# Side-chain changes in a minibinder against dihydrofolate reductase

The starting design was a helical minibinder of 66 residues set against dihydrofolate reductase, the enzyme that reduces dihydrofolate to tetrahydrofolate. All structures and binding outcomes described here were computed, not measured.

Target sequence: VRSLNSIVAVCQNMGIGKDGNLPWPPLRNEYKYFQRMTSTSHVEGKQNAVIMGKKTWFSIPEKNRPLKDRINIVLSRELKEAPKGAHYLSKSLDDALALLDSPELKSKVDMVWIVGGTAVYKAAMEKPINHRLFVTRILHEFESDTFFPEIDYKDFKLLTEYPGVPADIQEEDGIQYKFEVYQKSVLAQ

Starting binder sequence: SAAYMKNMFRVIQVEELRELMREVRRTGSPEARRELRELIRQAREYMNTPRGKRMLQEVLDEYRRQ

Modelled complex:
Amino acid sequence: VRSLNSIVAVCQNMGIGKDGNLPWPPLRNEYKYFQRMTSTSHVEGKQNAVIMGKKTWFSIPEKNRPLKDRINIVLSRELKEAPKGAHYLSKSLDDALALLDSPELKSKVDMVWIVGGTAVYKAAMEKPINHRLFVTRILHEFESDTFFPEIDYKDFKLLTEYPGVPADIQEEDGIQYKFEVYQKSVLAQ
Amino acid sequence: SAAYMKNMFRVIQVEELRELMREVRRTGSPEARRELRELIRQAREYMNTPRGKRMLQEVLDEYRRQ
């Protein structure tokens, strides 16, 4: 796997959850952004893959599993086989990355997206692999009990622009937010 | 994350409800009415938290006001 992409929405103070919900009210266009970014392949004949933890997988309504137009890979050490509707199960992020390099998948997958939860984001950010973080910054404080892992800004540099990512501040229902993209580049020695 | 997926799909279900409600109003189709009742039933099950219940009730109230 040549590069990883992670996507997350955070409020001020890096909150991503409160009592099993998002800390902020619903943001419809932000959800459309998630779907567009994770599902759009830039290579004809290929699909993107999404990697998620078991808790994230089971939070999707059964009728909406797997996430459409994407190869869904679930991470769990506990499950014995891929859950109903999932395309693959891997015991770890490393196993999922090896699977993505296999003859079965290497020619079929364009972008690899990490969609959570917290442990998966952290494991991905620690890999010595090129990595783009797509961070939606909700420009308000909200009470939170779950947080996105610390970002090492020595490694992850904020990009001034990225194709298909709006640069201006967004607003929905009195909530302001902006889209950021950070890039970690790992050079071969 | 789990929270993100839950909240995203609550919004998607609400939009599906609104779209189907508009279709029922426009056509009067018996098939669309049956589909709407089933979608409402599924939404009540999925959206069973306080936030989810408020979102669903708001859509139902909008529909009844027409």
């Amino acid at each position: 796997v040549r590069s990883l992409n992670s996507i997350v929405a955070v409020c001020q103070n890096m909150g991503i959850g409160k009592d099993g919900n998002l800390p902020w009210p619903p943001l419809r266009n932000e959800y459309k952004y998630f779907q567009r970014m994770t599902s759009t392949s830039h290579v004809e004949g290929k699909q993107n893959a999404v990697i998620m933890g078991k808790k994230t997988w089971f939070s999707i309504p059964e009728k909406n599993r797997p996430l459409k137009d994407r190869i869904n890979i679930v991470l769990s050490r506990e499950l014995k086989e891929a859950p109903k509707g999932a395309h693959y199960l891997s015991k770890s992020l490393d196993d999922a990355l090896a699977l993505l390099d296999s003859p079965e998948l290497k020619s079929k997958v364009d972008m690899v997206w990490i969609v959570g939860g917290t442990a998966v984001y952290k494991a991905a950010m620690e890999k010595p692999i090129n990595h783009r973080l797509f961070v939606t910054r909700i420009l308000h404080e909200f009470e939170s009990d779950t947080f996105f892992p610390e970002i090492d800004y020595k490694d992850f540099k904020l990009l001034t622009e990225y194709p298909g990512v709006p640069a201006d501040i967004q607003e929905e229902d009195g909530i302001q937010y902006k889209f950021e993209v950070y890039q970690k580049s790992v050079l071969a020695q | 994350s789990a929270a993100y997926m839950k909240n995203m799909f609550r919004v998607i279900q609400v939009e599906e409800l609104r779209e189907l409600m508009r279709e029922v109003r426009r056509t009067g189709s018996p098939e669309a009415r049956r589909e709407l009742r089933e979608l409402i039933r599924q939404a009540r099950e999925y959206m069973n938290t306080p936030r989810g219940k408020r979102m669903l009730q708001e859509v139902l109230d909008e529909y009844r006001r027409q």

The binder's first helix supplied most of the interface. At its tip, Ser1 formed a backbone hydrogen bond with target Val115, and Ala2 lay against target Lys55. Binder Tyr4, Met5 and Met8 gathered around target Phe34, while Phe9 covered target Ile60, Pro61, Asn64 and Leu67. Farther along, Val11 met target Pro26, and Glu16 formed a salt bridge with target Lys63. The other helices added contacts through residues such as Tyr46 and Arg51.

Each candidate was made from the current lead, the best design up to that point, and compared with it.

## Y4R/Y46N

The paired change Y4R/Y46N caused a large loss of predicted affinity. Binder Tyr4 had rested among target Leu22, Tyr31 and Phe34 and hydrogen-bonded to Glu30, while binder Tyr46 had touched target Pro61 and bonded to the Ser59 backbone. The candidate could not be placed reliably on the target. Removing aromatic rings from these sites was plausibly costly, but the effects of the changes could not be separated.

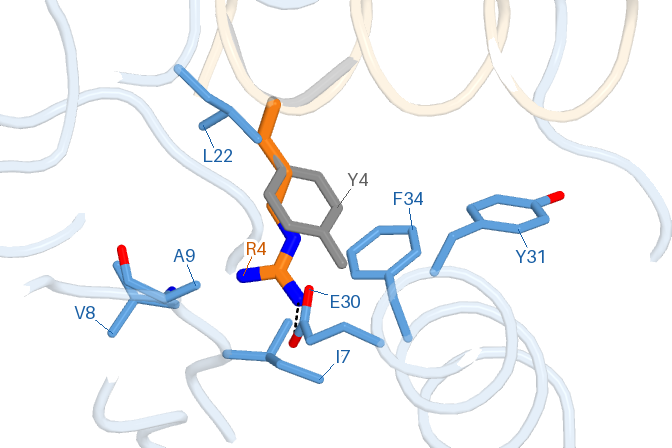
Y4R beside target Leu22, Glu30, Tyr31 and Phe34, with the old side chain in gray, the new one in orange and target residues in blue. Each close-up shows one of several predicted models, with close polar atoms joined by dashes; the text follows the consensus of the predictions, so the two can differ.

## M8L

With M8L, predicted affinity fell sharply. Binder Met8 had lain across Tyr31, Phe34 and Gln35 on a target helix. Leucine kept the aromatic partners but touched Glu30 instead of Gln35. Nearby, binder Tyr4 lost target Leu22, Tyr31 and its bond to the Glu30 backbone. The branched side chain seemed to unsettle its neighbor, and new contacts farther along the helix did not compensate.

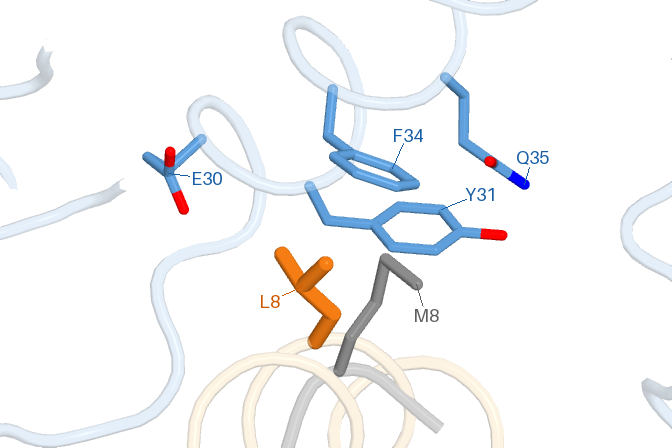
M8L with target Glu30, Tyr31, Phe34 and Gln35.

## M8F

Predicted binding was reduced by M8F. Phenylalanine retained only target Tyr31, giving up Phe34 and Gln35. Taken with the leucine result, this suggested that hydrophobicity alone was insufficient: the flexible, unbranched methionine probably followed the target helix better than a branch or a ring could.

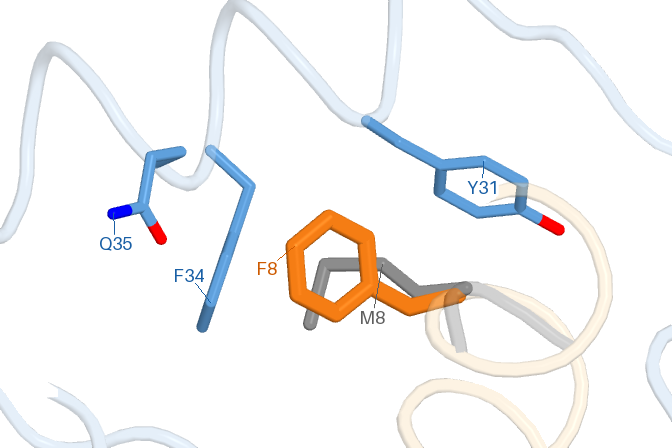
M8F against target Tyr31, Phe34 and Gln35.

## V11A

The V11A change decreased predicted affinity greatly. Binder Val11 had filled a site bordered by target Pro26, Arg28 and Tyr31, and with alanine no dependable binding arrangement emerged. A lone methyl group probably offered too little nonpolar surface to seat this part of the helix.

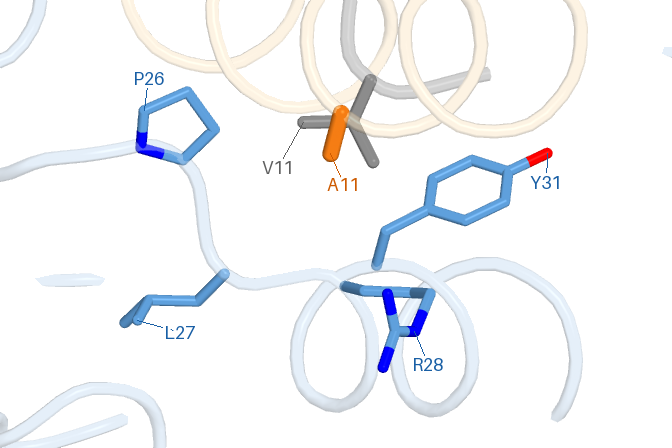
V11A near target Pro26, Leu27, Arg28 and Tyr31.

## A2I/R51K

A large predicted loss followed A2I/R51K. Binder Ala2 had sat against target Lys55, with backbone hydrogen bonding to Thr56 and Ser59. Binder Arg51 had touched target Asn21 and bonded to the Leu22 backbone. The candidate's position on the target was uncertain. Crowding by isoleucine, the reduced bonding capacity of lysine, or both could have been responsible.

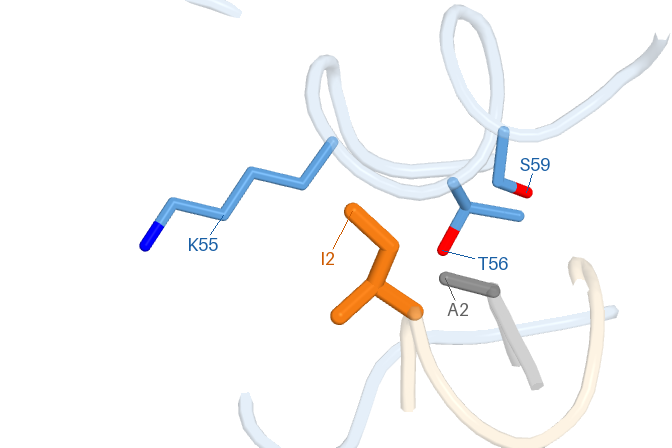
A2I alongside target Lys55, Thr56 and Ser59.

## Y4H

Predicted affinity decreased with Y4H. Histidine still contacted target Leu22 and Phe34 and hydrogen-bonded to Glu30, but it lost tyrosine's packing against Glu30 and Tyr31 and the bond to the Glu30 backbone. The smaller ring apparently reproduced only part of what the longer phenol side chain provided.

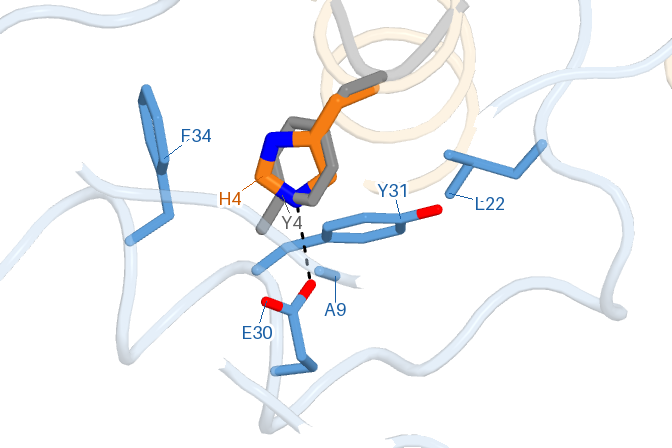
Y4H among target Ala9, Leu22, Glu30, Tyr31 and Phe34.

## A2H

The single change A2H strongly reduced predicted binding. Whereas alanine had nestled by target Lys55, Thr56 and Ser59, histidine yielded no trustworthy complex. This result isolated binder position 2 as sensitive. A backbone that approaches closely enough to hydrogen-bond may leave little room for a side chain, which would also fit the isoleucine candidate.

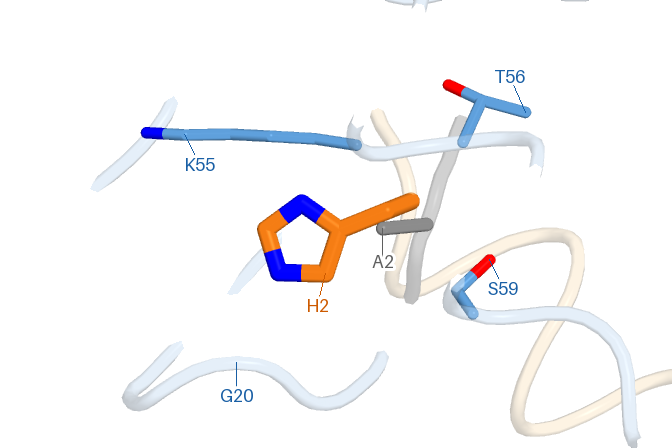
A2H with target Gly20, Lys55, Thr56 and Ser59.

## N7F

Predicted affinity fell steeply with N7F. Binder Asn7 had leaned on target Leu22, a seemingly suitable partner for phenylalanine, yet the candidate had no well-defined placement. The ring may have fitted poorly beside this target loop, although there were no reliable new contacts to confirm it.

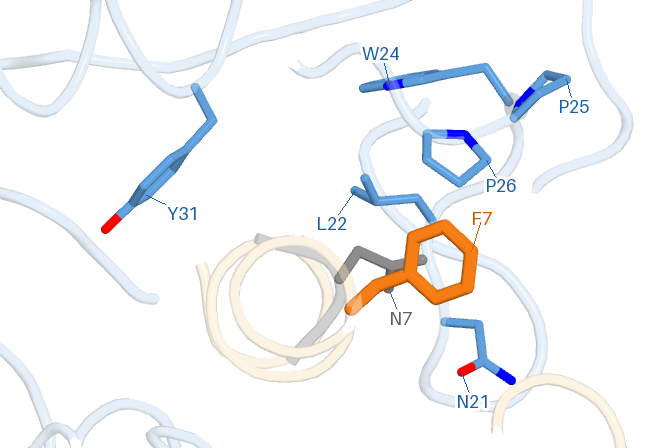
N7F near target Asn21, Leu22, Trp24, Pro25, Pro26 and Tyr31.

## R10I

With R10I, predicted affinity rose, and this candidate replaced the starting design as the current lead. Binder Arg10 had hydrogen-bonded to target Asn21, whereas isoleucine made no persistent target contact. Binder Lys6 also lost its hold on target Gly20 and Ser59, and binder Gln42 its bond to target Lys63. The contacts therefore did not explain the gain. One possibility was that a long, charged side chain cost more to accommodate than its hydrogen bond returned.

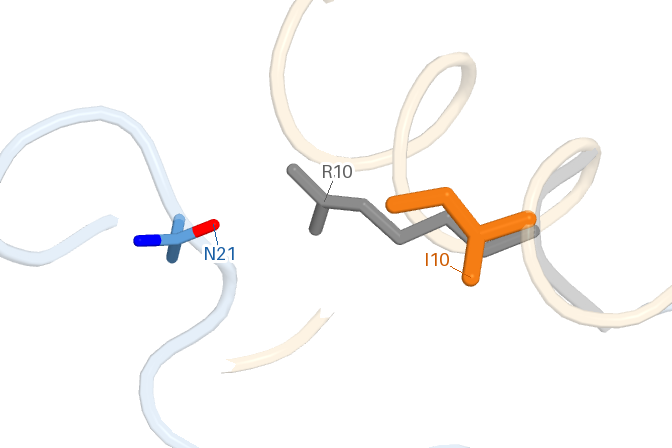
R10I beside target Asn21.

## N7V

Added to the lead carrying R10I, N7V produced a large predicted loss. Asparagine had contacted target Leu22, but the valine candidate could not be positioned with any certainty. Since valine is small, bulk alone could not account for the sensitivity of binder position 7. The shape or polarity of the amide probably mattered too.

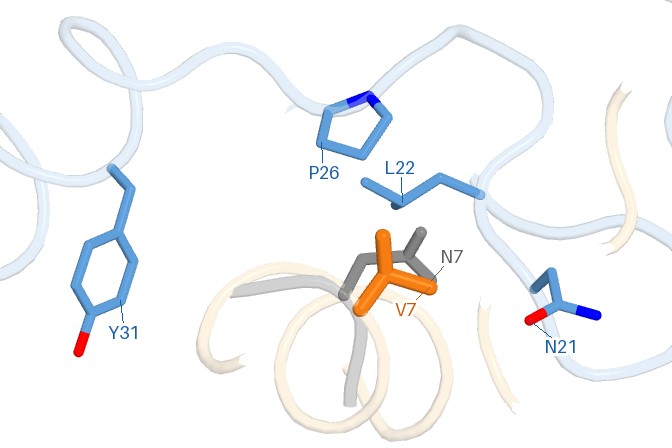
N7V with target Asn21, Leu22, Pro26 and Tyr31.

## N7W

Predicted binding was greatly reduced by N7W. Tryptophan exchanged the contact with target Leu22 for packing and a hydrogen bond with Asn21. Elsewhere, binder Glu16 lost its salt bridge to target Lys63, and binder Tyr46 its bond to the backbone of target Ser59. Accommodating the indole apparently disturbed the wider interface, again suggesting a site suited to a compact, polar residue.

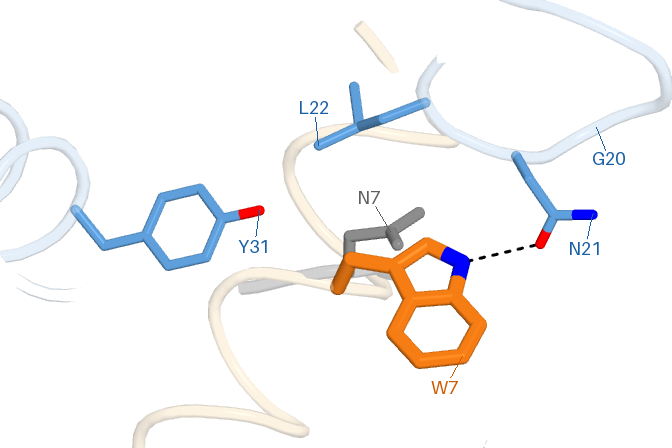
N7W next to target Gly20, Asn21, Leu22 and Tyr31.

## V11L/Q13Y

The combination V11L/Q13Y increased predicted affinity, and both changes joined R10I in the current lead. Binder Val11 had been touching target Pro26 and Tyr31; leucine touched Pro26 and Arg28. Binder Tyr13 preserved glutamine's contact with target Lys63 and added Pro61, whose ring is a favorable partner for an aromatic face.

Binder Met5, Asn7 and Ile12 gained target Ser59, Pro26 and Tyr31, respectively, while binder Tyr4 lost target Ala9 and Tyr31. Broader nonpolar coverage was a reasonable explanation, but neither change was tested alone.

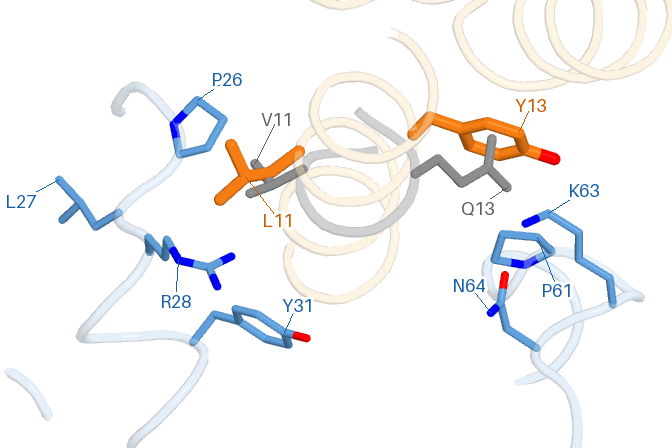
V11L/Q13Y with target Pro26, Arg28, Tyr31, Pro61 and Lys63.

## K6R/R51K

Predicted affinity fell with K6R/R51K. Binder position 6 only grazed the target as either lysine or arginine. Binder Arg51, however, had hydrogen-bonded to the backbone of target Leu22, Pro23 and Trp24, while lysine merely brushed Leu22. Binder Thr49 also lost target Asn21. These contacts pointed toward R51K without isolating it: a guanidinium group can span neighboring carbonyls more readily than an amine of the same charge.

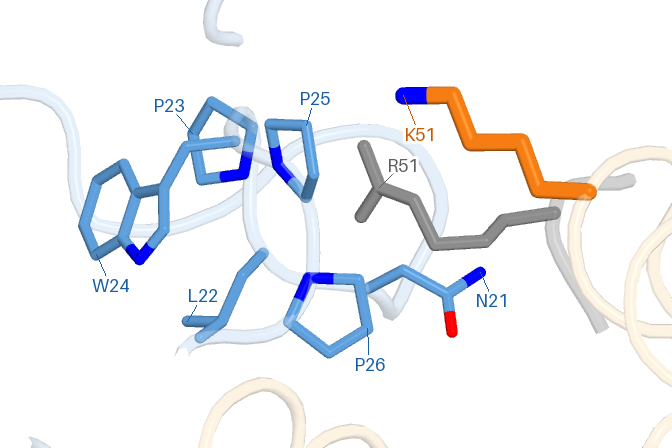
R51K beside the target loop from Asn21 to Pro26.

## Y4H/T49D

Predicted binding was essentially unchanged by Y4H/T49D, so the current lead was retained. Binder His4 kept target Leu22, Phe34 and a hydrogen bond to Glu30, but lost the packing and backbone bond at Glu30. In a binder loop, Asp49 kept threonine's hydrogen bond to target Asn21 without its packing against Gly20 and Asn21. Because Y4H alone had been unfavorable earlier, the changes might have offset each other.

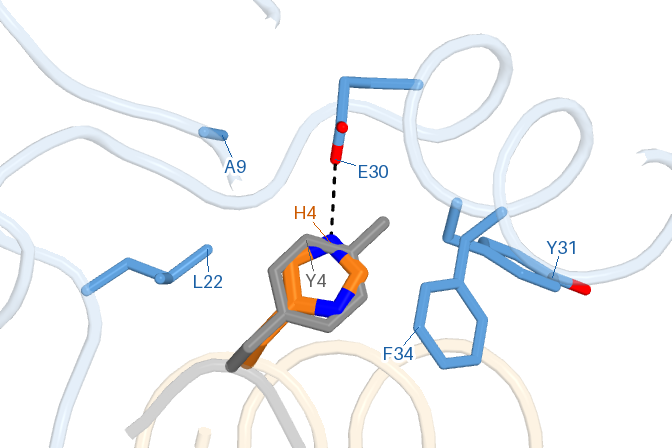
Y4H shown with target Ala9, Leu22, Glu30, Tyr31 and Phe34.

## T49D

On its own, T49D improved predicted binding and was carried into the current lead. Aspartate again held the bond to target Asn21 while shedding threonine's packing. Binder Met5 gained target Leu67, and binder Glu15 bonded to target Tyr31; binder Leu11 lost target Arg28, and binder Arg51 its bond to target Pro23. A carboxylate may have been a better acceptor for the Asn21 amide. The result also supported the inference that Y4H had cancelled a gain in the preceding candidate.

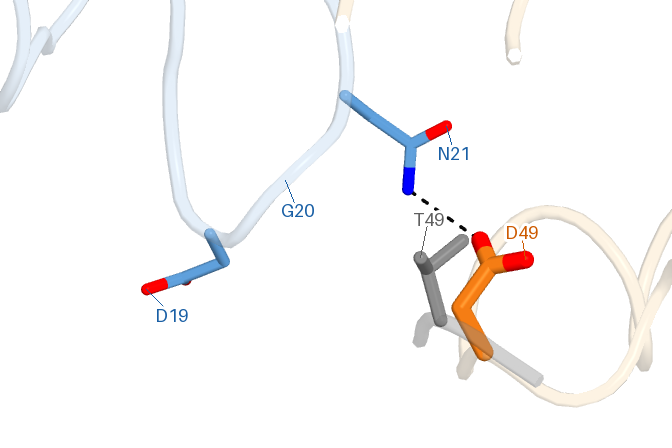
T49D near target Asp19, Gly20 and Asn21.

## S1T/E16F

The S1T/E16F candidate showed a large decrease in predicted affinity. Binder Thr1 preserved the backbone bond to target Val115 and added contact with Tyr121. Binder Phe16 gave up the salt bridge to target Lys63 and found no lasting partner, and binder Met5 lost target Ser59. The missing charge pair was a likely contributor, although threonine's extra methyl group could also have disturbed the tip.

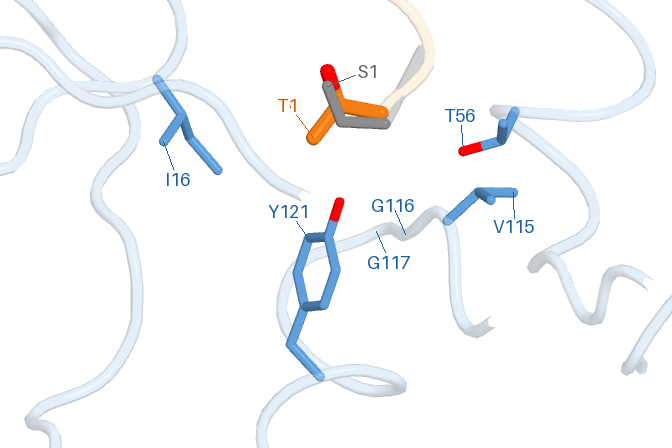
S1T among target Ile16, Thr56, Val115, Gly116, Gly117 and Tyr121.

## E16I

A predicted loss resulted from E16I. The salt bridge to target Lys63 disappeared, and isoleucine made no sustained contact in its place. With the other contacts undisturbed, this candidate gave more direct evidence that binder position 16 benefited from a negative charge.

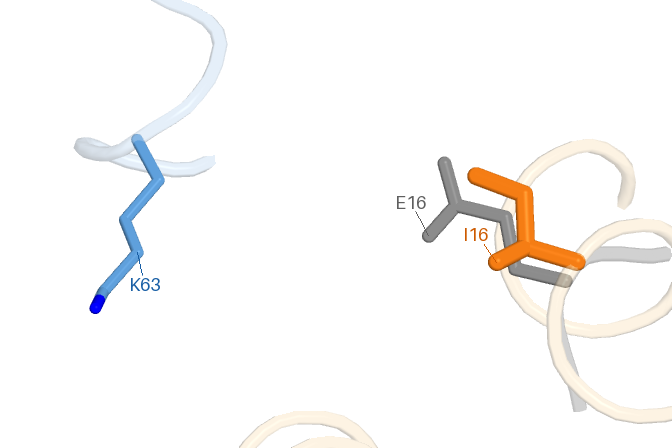
E16I opposite target Lys63.

## Y4L

The Y4L change lowered predicted affinity. Leucine retained only target Phe34, losing Leu22, Tyr31 and all interaction with Glu30. Binder Asn7 gained a bond to the backbone of target Leu27, and binder Leu11 reached target Leu27 and Arg28, but these did not make up the difference. As with histidine, the replacement seemed to lack tyrosine's combination of reach, aromatic surface and hydrogen bonding.

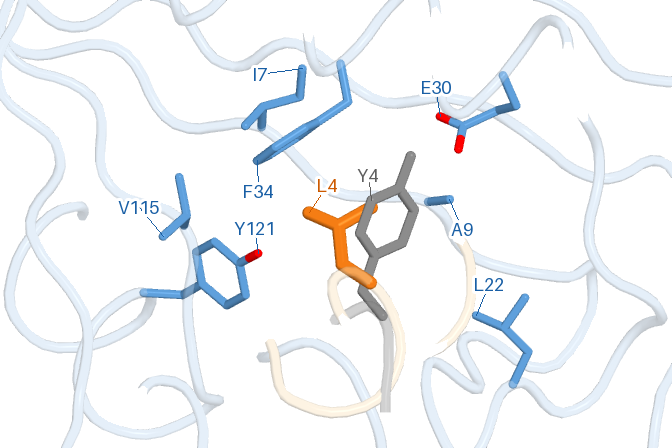
Y4L with target Leu22, Glu30, Phe34, Val115 and Tyr121.

## The final design

The best design carried R10I/V11L/Q13Y/T49D. Its predicted binding was greatly improved over the start, and its interface was modelled with confidence.

Final binder sequence: SAAYMKNMFILIYVEELRELMREVRRTGSPEARRELRELIRQAREYMNDPRGKRMLQEVLDEYRRQ

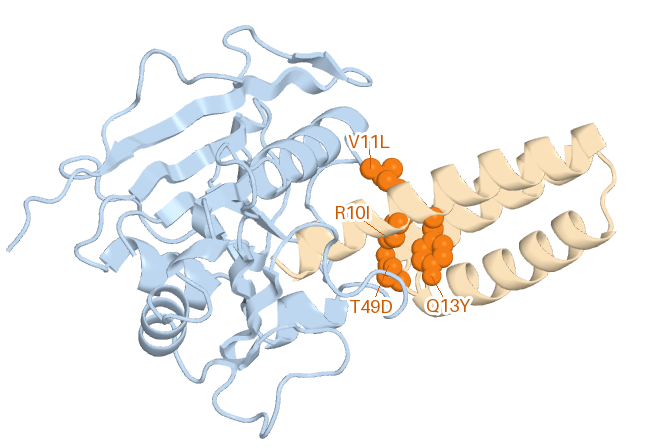
The whole final complex, with the target in pale blue, the binder in pale orange and side chains that differ from the start as orange spheres.

## What the target wanted from a binder

The predictions favored a closely fitted first helix: a small alanine at binder position 2, a tyrosine at 4 to engage target Glu30 and Phe34, a compact polar asparagine at 7, and a flexible methionine at 8. Binder Met5 and Phe9 covered the hydrophobic surface around target Ile60 and Leu67, although neither was varied.

Around this core, the predictions favored isoleucine over arginine at binder position 10, and Leu11 together with Tyr13 against target Pro26 and Pro61. The preferred polar residues were binder Glu16 for target Lys63, binder Asp49 for target Asn21, and probably binder Arg51 for the backbone of target Leu22 and Trp24.

The changes to avoid were added bulk at binder position 2, replacement of Tyr4, hydrophobic residues at 7 or 16, a branch or ring at 8, and truncation at 11. Every predicted gain came from changes at the periphery that left the core side chains in place.